Scientist: A glutamate on a helix, ringed by binder loops, marks this site on a bacterial RidA family protein. We start from an antibody Fv.

Target: MSSSQHPYSLAFEKDGVVYISGATSIDYATHQPVEGDAQAVDAALDEVERRLRSVGLELRHIVKATYFLVDLGLREHANRQFETRFQDPRPARTVVGVAANPYGGKCVIDVIAHR

Starting binder: VH: QVQLQQSGADLVRPGASVKLSCTASGFTITYSSMHWVKQRPEQGLEWIGRIDPEDGDTKYAPKFQDKATLTADTSSNTAYLQLSSLTSEDTAVYYCGRDFSFTSWGQGTTLTVSS VL: DIVMTQSQKLMSTSVGDRVSITCKASQIVNKMVAWYQQKPGQSPKPLIYLASNRFTGVPDRFTGSGSGTDFTLTINNVQSDDLADYFCLQFDSSLLTFGAGTKLELK

Predicted structure:
């Protein structure tokens, strides 16, 4: 379940639509950034999955994902992830390069899902 | 139903170039990365490279960087492998594959390079 | 490059047996491993992805396991139709690499 320590929801549902706040590529036990490129992209989606499961959803319910990458060279890891972690039809996706993410994370993913 | 239909067997002379094709049905190739693999007896499967047909981005295994050129034609839903400066070492069966996990394979194209 | 090592090139078995085919990565590849079956004159057939997920249509007597560097394909109740070559693939790196293969044959 999402933490009540934030000034925002980690997962918010209204009328069967679920909004997942940006999941950062960190170890959530230590809050240290995940250092490997592929590993960071995987860690961010793993946290998205955990938040979806907290409200009874799975990755297949995602309709839109937005990736915030500190280096667009990481895009190939996002593509690999889309090709292996999602079934057809795959979600719509936006990928953007950013100067920085919270905690020094290489990747942030937010998603919109439908129940 | 997803299918990858490859061009037919080819016999070519050393020093020539050849362009092999892989036409997809059941999905649009811009939805996936498209991969190529070489197989010789006793050498197993060698990954040549991939193309992302959406933007034409390519990656090659170092061994094939000066041998292979990957292209795609989204209007015909077809990926291509061009091999240059052919030698007897290029005699092999060539496969195309869909996605990083090779969810689908083409039937293979036998290329024979002979004087 | 990540080297995928299938230490057994040939394994002999009997119908009804349980067989385990191993694949070892030269560095951590997490769960980004797939397995394929290939019979002579045919293209590889997908069996397993992400170390343990069966592709659609693959019988449940085929199972995959492992993470990190050590991966195993297990075939329970081997049937004559399972006699083939088996290859692992890592796709954790931008440079994909296959194992050299393990041939499964009858005793």
């Amino acid at each position: 379940m999402s933490s009540s320590q934030h000034p925002y929801s980690l997962a918010f549902e209204k009328d069967g639509v679920v909004y997942i706040s940006g999941a950062t590529s960190i170890d959530y036990a230590t809050h240290q950034p995940v250092e490997g490129d592929a590993q960071a992209v995987d860690a961010a989606l793993d946290e998205v999955e955990r938040r979806l499961r907290s409200v009874g959803l799975e990755l297949r319910h995602i309709v839109k994902a937005t990736y915030f990458l500190v280096d667009l060279g990481l895009r190939e890891h996002a593509n690999r992830q889309f090709e292996t972690r999602f079934q057809d039809p795959r979600p719509a996706r936006t990928v953007v390069g950013v100067a920085a993410n919270p905690y020094g994370g290489k990747c942030v993913i937010d998603v919109i899902a439908h129940r | 139903q997803v299918q990858l239909q490859q061009s037919g067997a080819d016999l070519v002379r050393p020093g020539a170039s050849v362009k092999l094709s892989c036409t997809a049905s059941g999905f649009t190739i811009t939805y996936s990365s498209m991969h190529w693999v070489k197989q010789r007896p006793e050498q197993g499967l060698e990954w040549i490279g991939r193309i992302d047909p959406e933007d034409g981005d390519t990656k090659y295994a170092p061994k094939f960087q000066d041998k292979a050129t990957l292209t795609a034609d989204t209007s015909s839903n077809t990926a291509y492998l061009q091999l240059s400066s052919l030698t007897s070492e290029d005699t092999a069966v060539y496969y195309c594959g869909r996605d990083f996990s090779f969810t689908s394979w083409g039937q293979g194209t036998t290329l024979t390079v002979s004087s | 490059d990540i080297v995928m090592t299938q230490s057994q090139k040939l394994m002999s078995t009997s119908v009804g047996d349980r067989v385990s085919i191993t694949c070892k990565a030269s560095q951590i590849v997490n769960k980004m491993v797939a397995w394929y079956q290939q019979k002579p004159g045919q293209s590889p057939k997908p069996l397993i992805y992400l170390a343990s997920n069966r592709f659609t249509g693959v019988p449940d007597r085929f199972t995959g396991s492992g993470s990190g560097t050590d991966f195993t394909l297990t075939i329970n109740n081997v049937q004559s139709d399972d006699l083939a070559d088996y290859f692992c693939l890592q796709f954790d790196s931008s440079l994909l690499t296959f194992g050299a293969g393990t041939k499964l044959e009858l005793k």

Colleague: Every structure, gain, loss or tie here is calculated rather than measured. Numbering runs sequentially along each chain. Binder residues are labelled heavy or light; the rest, like that glutamate, E83, are the target's. Each variant is compared with the reference, the best design so far.

Scientist: What happens with heavy Y31P and D55T plus light L50G and F91L?

Colleague: Predicted binding is sharply reduced, with no reliable pose. In the reference, heavy Y31 lies against D88 and R90, heavy D55 pairs with R75, light L50 touches R85, and light F91 covers R80 and T84. Losing ring surface and a charge pair together may be too much.

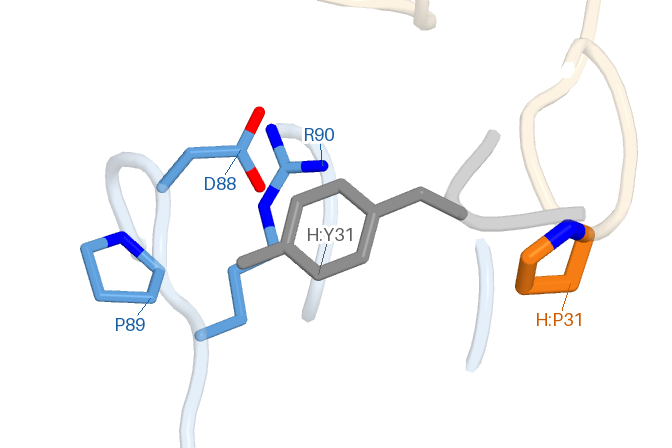
Heavy Y31P near D88, P89 and R90, with the old side chain gray, the new orange and target residues blue. Dashes in these pictures mark polar contacts in a single prediction; only those that persist from model to model count as bonds in the text.

Scientist: And heavy R98Q and F100K with light L50S and D92T?

Colleague: That variant underperforms badly in silico, and its placement is uncertain. Heavy R98 gives up the charge that pairs with D88, while lysine replacing heavy F100 may repel R80, where the ring rests.

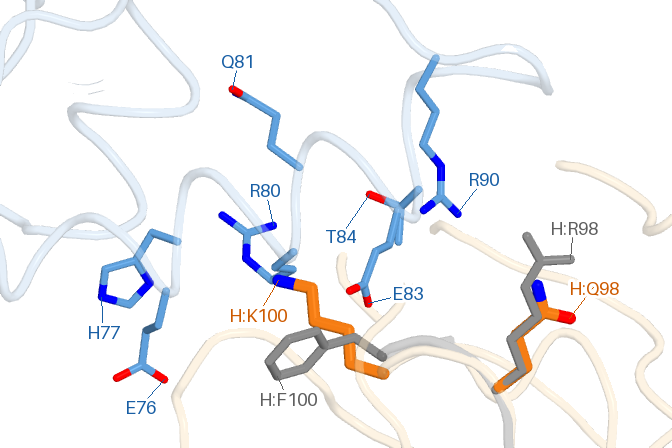
Heavy F100K and R98Q near R80, E83 and R90, overlaid on the reference pose.

Scientist: How about heavy Y31E and E54W?

Colleague: It is far less likely to bind, by the model. Heavy Y31 loses its ring beside D88 and R90, and heavy E54 has no lasting contact to lose. Without a trustworthy pose, the cause stays open.

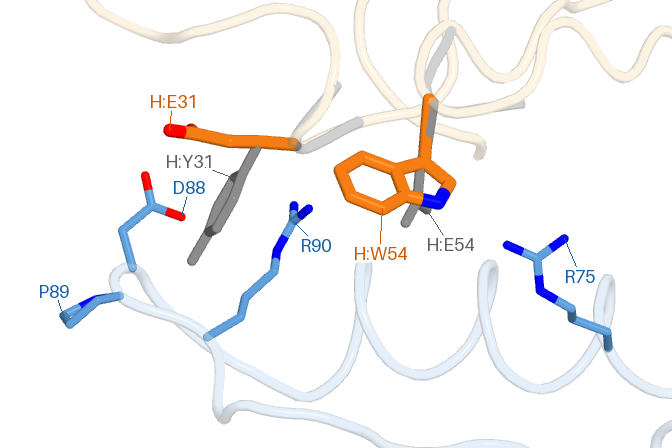
Heavy Y31E and E54W with R75, D88 and R90, overlaid on the reference pose.

Scientist: Heavy R50L and D55K, with light N30G and S94T?

Colleague: Predicted binding is greatly reduced, and no pose is convincing. Heavy D55K turns a salt bridge with R75 into possible repulsion. The other original residues only graze E76 or Q39.

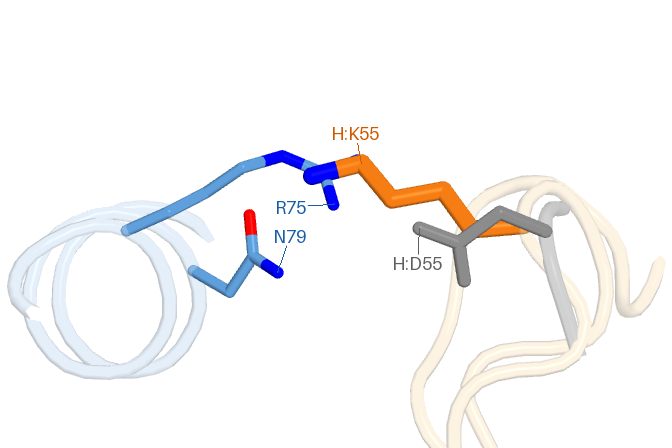
Heavy D55K near R75 and N79, overlaid on the reference pose.

Scientist: What about heavy S32H and F100Y with light N30G and D92Y?

Colleague: This one underperforms in silico. Heavy position 100 stays aromatic, but histidine might crowd the spot where heavy S32 brushes E83 and R90. The pose is too uncertain to tell.

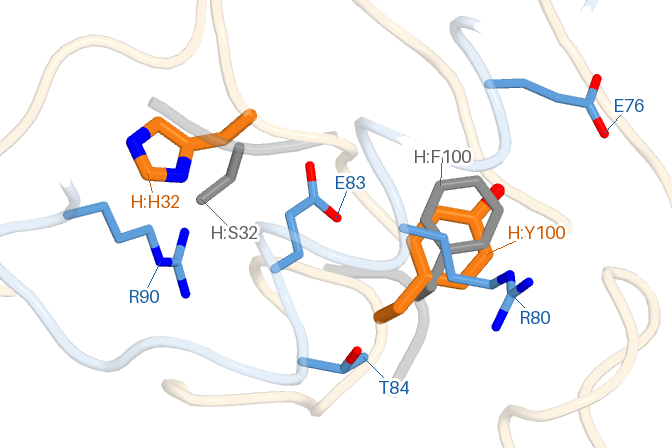
Heavy F100Y and S32H near R80, E83 and R90.

Scientist: Suppose we pair heavy D99N with light F91Y?

Colleague: By the model, binding becomes much less likely, with no dependable pose. Heavy D99 sits near the like-charged E83 but forms a salt bridge with R90, so neutralizing it may cost more than it relieves. The hydroxyl added to light F91 could also disturb packing on R80 and T84.

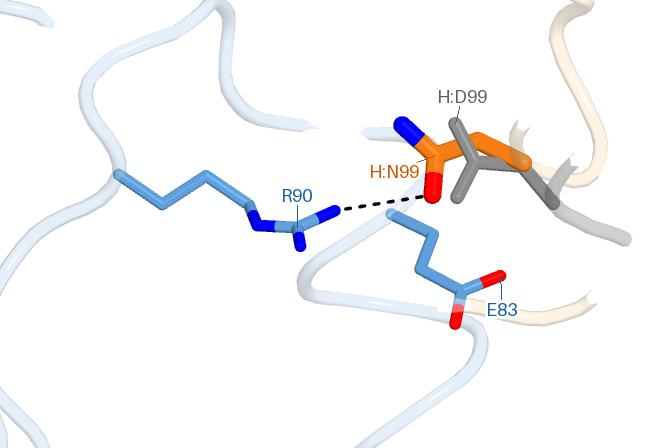
Heavy D99N beside E83 and R90.

Scientist: And heavy S32W, D52H and D99R with light M32L?

Colleague: It underperforms by a wide margin in silico and finds no settled pose. Arginine at heavy 99 would face R90 with the same charge, and tryptophan at heavy 32 may not fit.

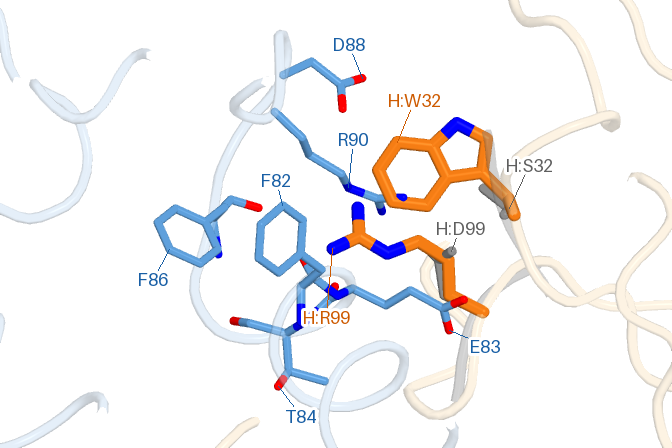
Heavy D99R and S32W near E83, D88 and R90, overlaid on the reference pose.

Scientist: What do heavy R98Q and F100Q do?

Colleague: Predicted binding is steeply reduced, leaving the pose unresolved. Glutamines replace neither the charge facing D88 nor the ring against R80 and E83, suggesting that at least one of these matters.

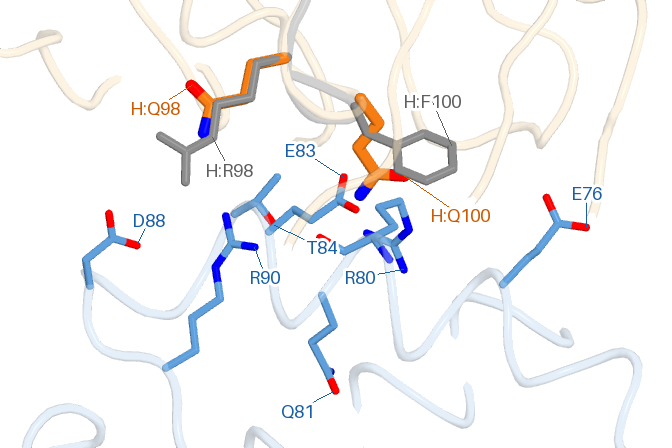
Heavy F100Q and R98Q near R80, E83 and D88, overlaid on the reference pose.

Scientist: How do heavy D52Y and F100W fare with light M32Y?

Colleague: The variant outperforms in silico and becomes the reference. Heavy Y52 replaces an acid near E83 with a ring that packs against N79 and E83 and hydrogen-bonds to the latter. Heavy W100 keeps the old contacts and reaches E76. Light Y32 still rests on R80 and adds a hydrogen bond to D42. These gains apparently outweigh heavy Y31 losing most of its contact with D88 and R90, though no substitution is tested alone.

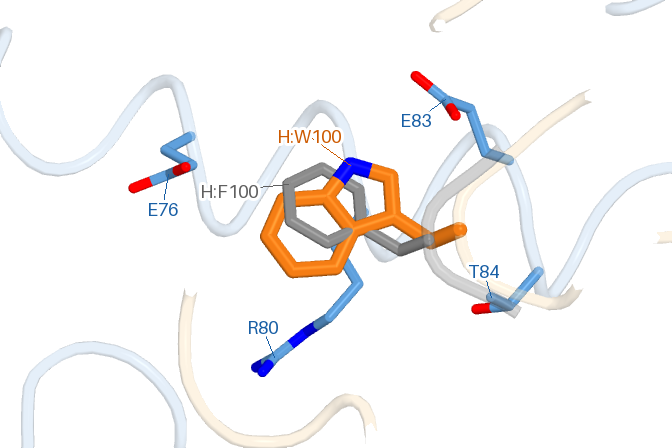
Heavy F100W among E76, R80, E83 and T84.

Scientist: Then heavy S33Y and Y52T with light Y49L?

Colleague: Predicted binding is reduced. Heavy Y33 engages N79, and light L49 meets T84, but the hydrogen bonds from heavy S33 and Y52 to E83 disappear. The new contacts seem a poor exchange.

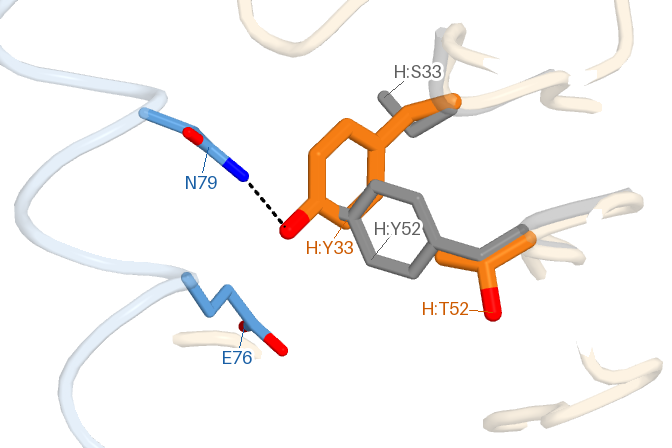
Heavy S33Y and Y52T near E76 and N79, with the reference binder overlaid on the new pose.

Scientist: Heavy R50F with light Y32T?

Colleague: The model finds it far less likely to bind and cannot place it reliably. In this reference, heavy R50 forms a salt bridge with E76, which phenylalanine cannot. Threonine is probably too short to span D42 and R80 as light Y32 does.

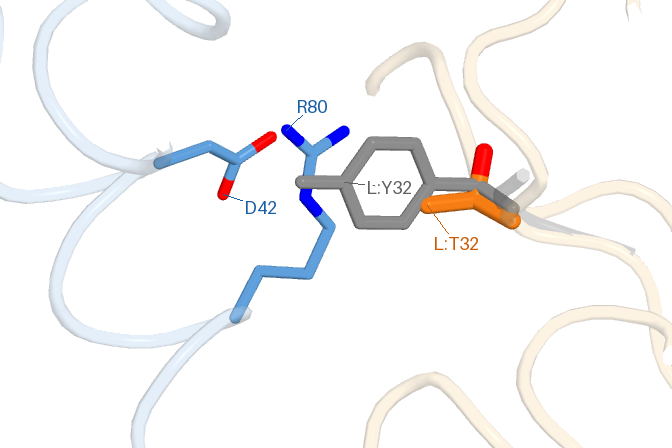
Light Y32T near D42 and R80, overlaid on the reference pose.

Scientist: What of heavy S33R, R50K and S101P?

Colleague: It underperforms severely in silico, without a credible pose. Lysine keeps the charge facing E76, but arginine may overfill the space where heavy S33 bonds to E83, and proline could distort CDR-H3.

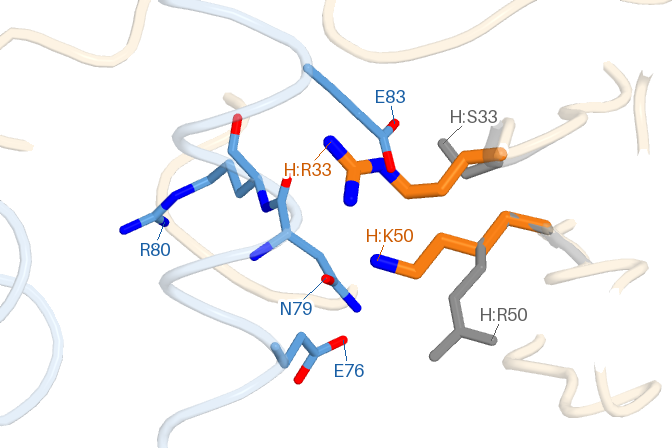
Heavy S33R and R50K near E76, N79 and E83, overlaid on the reference pose.

Scientist: And heavy F27H with light Y32F, Y49F and D92E?

Colleague: Binding is less likely, by the model. Heavy H27 gains packing on D88, light F49 still skims T84, and light E92 keeps the backbone bond to R80. Light F32 stays against R80 but lacks the hydroxyl for D42, a plausible source of the decline.

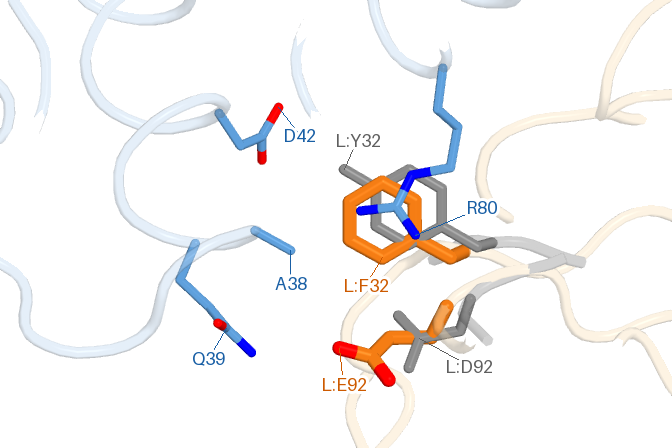
Light Y32F and D92E near Q39, D42 and R80.

Scientist: How about heavy Y52R and D99S with light Y32H?

Colleague: Predicted binding is much reduced, and the pose is doubtful. The tyrosines that bond to E83 and D42 go, along with the charge that pairs with R90. Any of these losses could contribute.

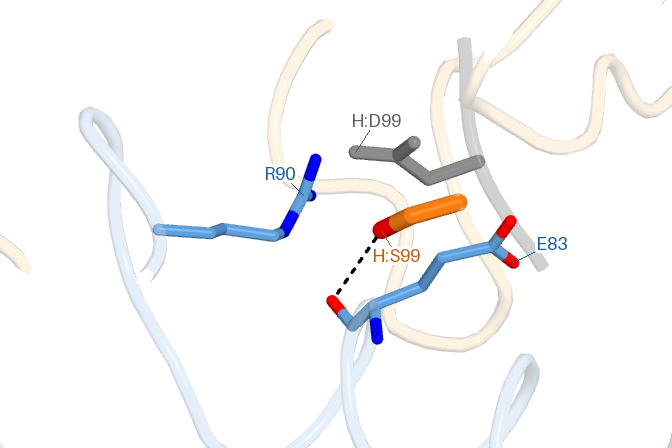
Heavy D99S near E83 and R90.

Scientist: What comes of heavy M34I and S101D?

Colleague: Predicted binding is improved, and both carry forward. Heavy D101 packs against T84, which serine only brushed. Heavy position 34 makes no sustained target contact either way, so any effect there is presumably indirect.

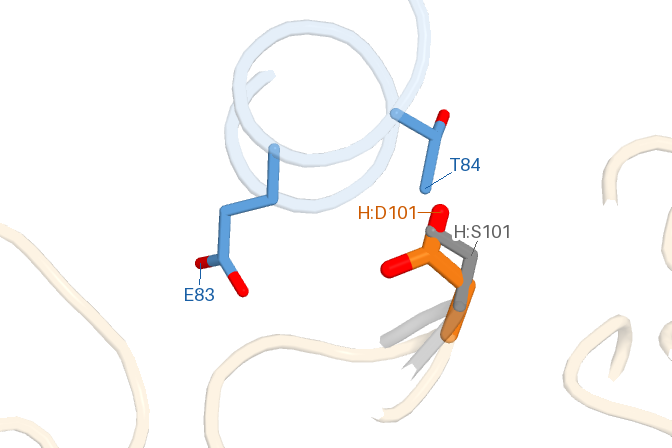
Heavy S101D beside E83 and T84.

Scientist: And heavy Y31E and T103S with light D92L and L95P?

Colleague: This variant is more likely to bind, by the model, and becomes the reference. Heavy E31 gains a backbone hydrogen bond to R90, so its earlier poor showing may reflect heavy E54W or the different background. Light L92 keeps the backbone bond to R80 while shedding an acid that began near D42. Light N30 now packs against Q39, though light F91 loses a backbone bond to R80. Heavy S103 and light P95 stay off the target, and the credit cannot be divided.

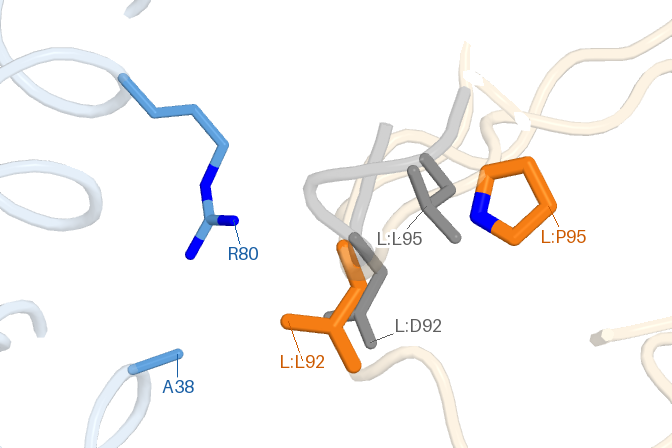
Light D92L and L95P with A38 and R80.

Scientist: Heavy Y52D and D101P with light Y32Q?

Colleague: In silico it underperforms heavily, with no firm pose. An acid returns beside E83, the ring over D42 and R80 goes, and proline may bend the loop that meets T84.

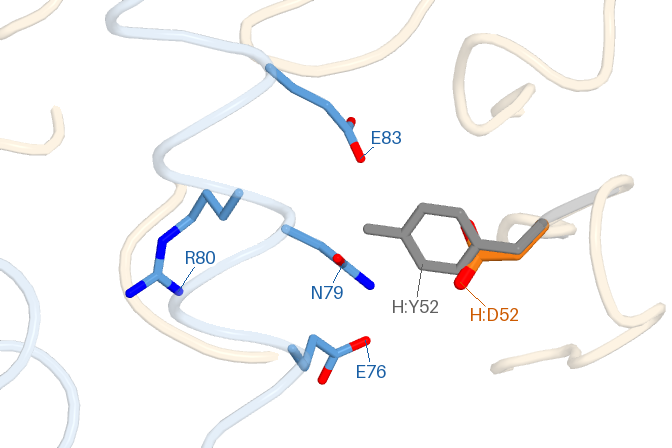
Heavy Y52D near N79 and E83, overlaid on the reference pose.

Scientist: What about heavy W100F with light Y32M and L92D?

Colleague: Predicted binding is drastically reduced, and the pose is unreliable. All revert to starting residues, probably surrendering the tryptophan's reach to E76 and the tyrosine's bond to D42, while restoring an acid near D42.

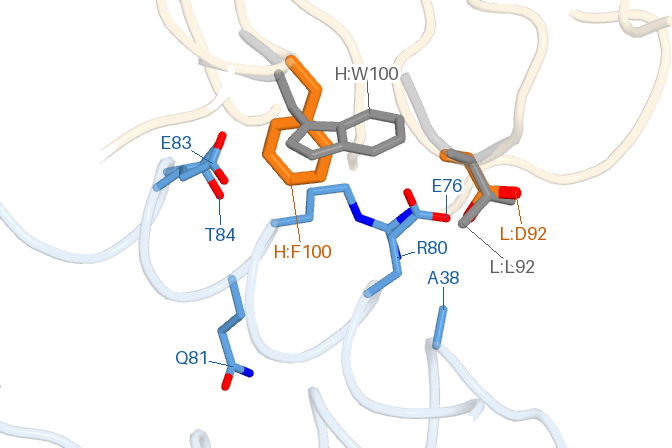
Heavy W100F and light L92D near E76, R80 and E83, overlaid on the reference pose.

Scientist: Which design is best overall?

Colleague: The one carrying heavy Y31E, M34I, D52Y, F100W, S101D and T103S with light M32Y, D92L and L95P. It far outperforms the start in silico, with a confidently modelled interface.

Final binder: VH: QVQLQQSGADLVRPGASVKLSCTASGFTITESSIHWVKQRPEQGLEWIGRIYPEDGDTKYAPKFQDKATLTADTSSNTAYLQLSSLTSEDTAVYYCGRDWDFSSWGQGTTLTVSS VL: DIVMTQSQKLMSTSVGDRVSITCKASQIVNKYVAWYQQKPGQSPKPLIYLASNRFTGVPDRFTGSGSGTDFTLTINNVQSDDLADYFCLQFLSSPLTFGAGTKLELK

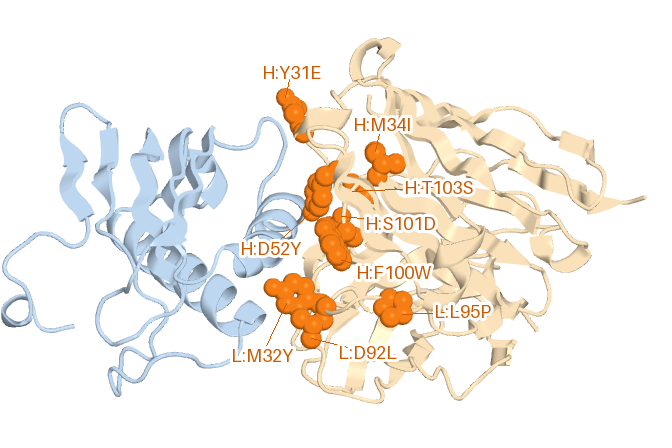
The final complex, target pale blue and binder pale orange, with side chains that differ from the start as orange spheres.

Scientist: So what does this target want?

Colleague: The predictions favor aromatics against the helix running from R75 to R85: heavy W100 on E76 and R80, and light F91 on R80 and T84. They favor hydroxyls for the acids, with heavy S33 and Y52 bonding to E83 and light Y32 to D42, and heavy D101 packed against T84. Around these sit complementary charges: heavy R50 and K59 for E76, heavy D55 for R75, heavy R98 for D88, and heavy D99 for R90.

Since substitutions come in groups, individual roles remain inferences. Still, the predictions argue against removing those rings or hydroxyls, neutralizing or reversing the paired charges, adding bulk at heavy 32 or 33, and putting proline at heavy 101.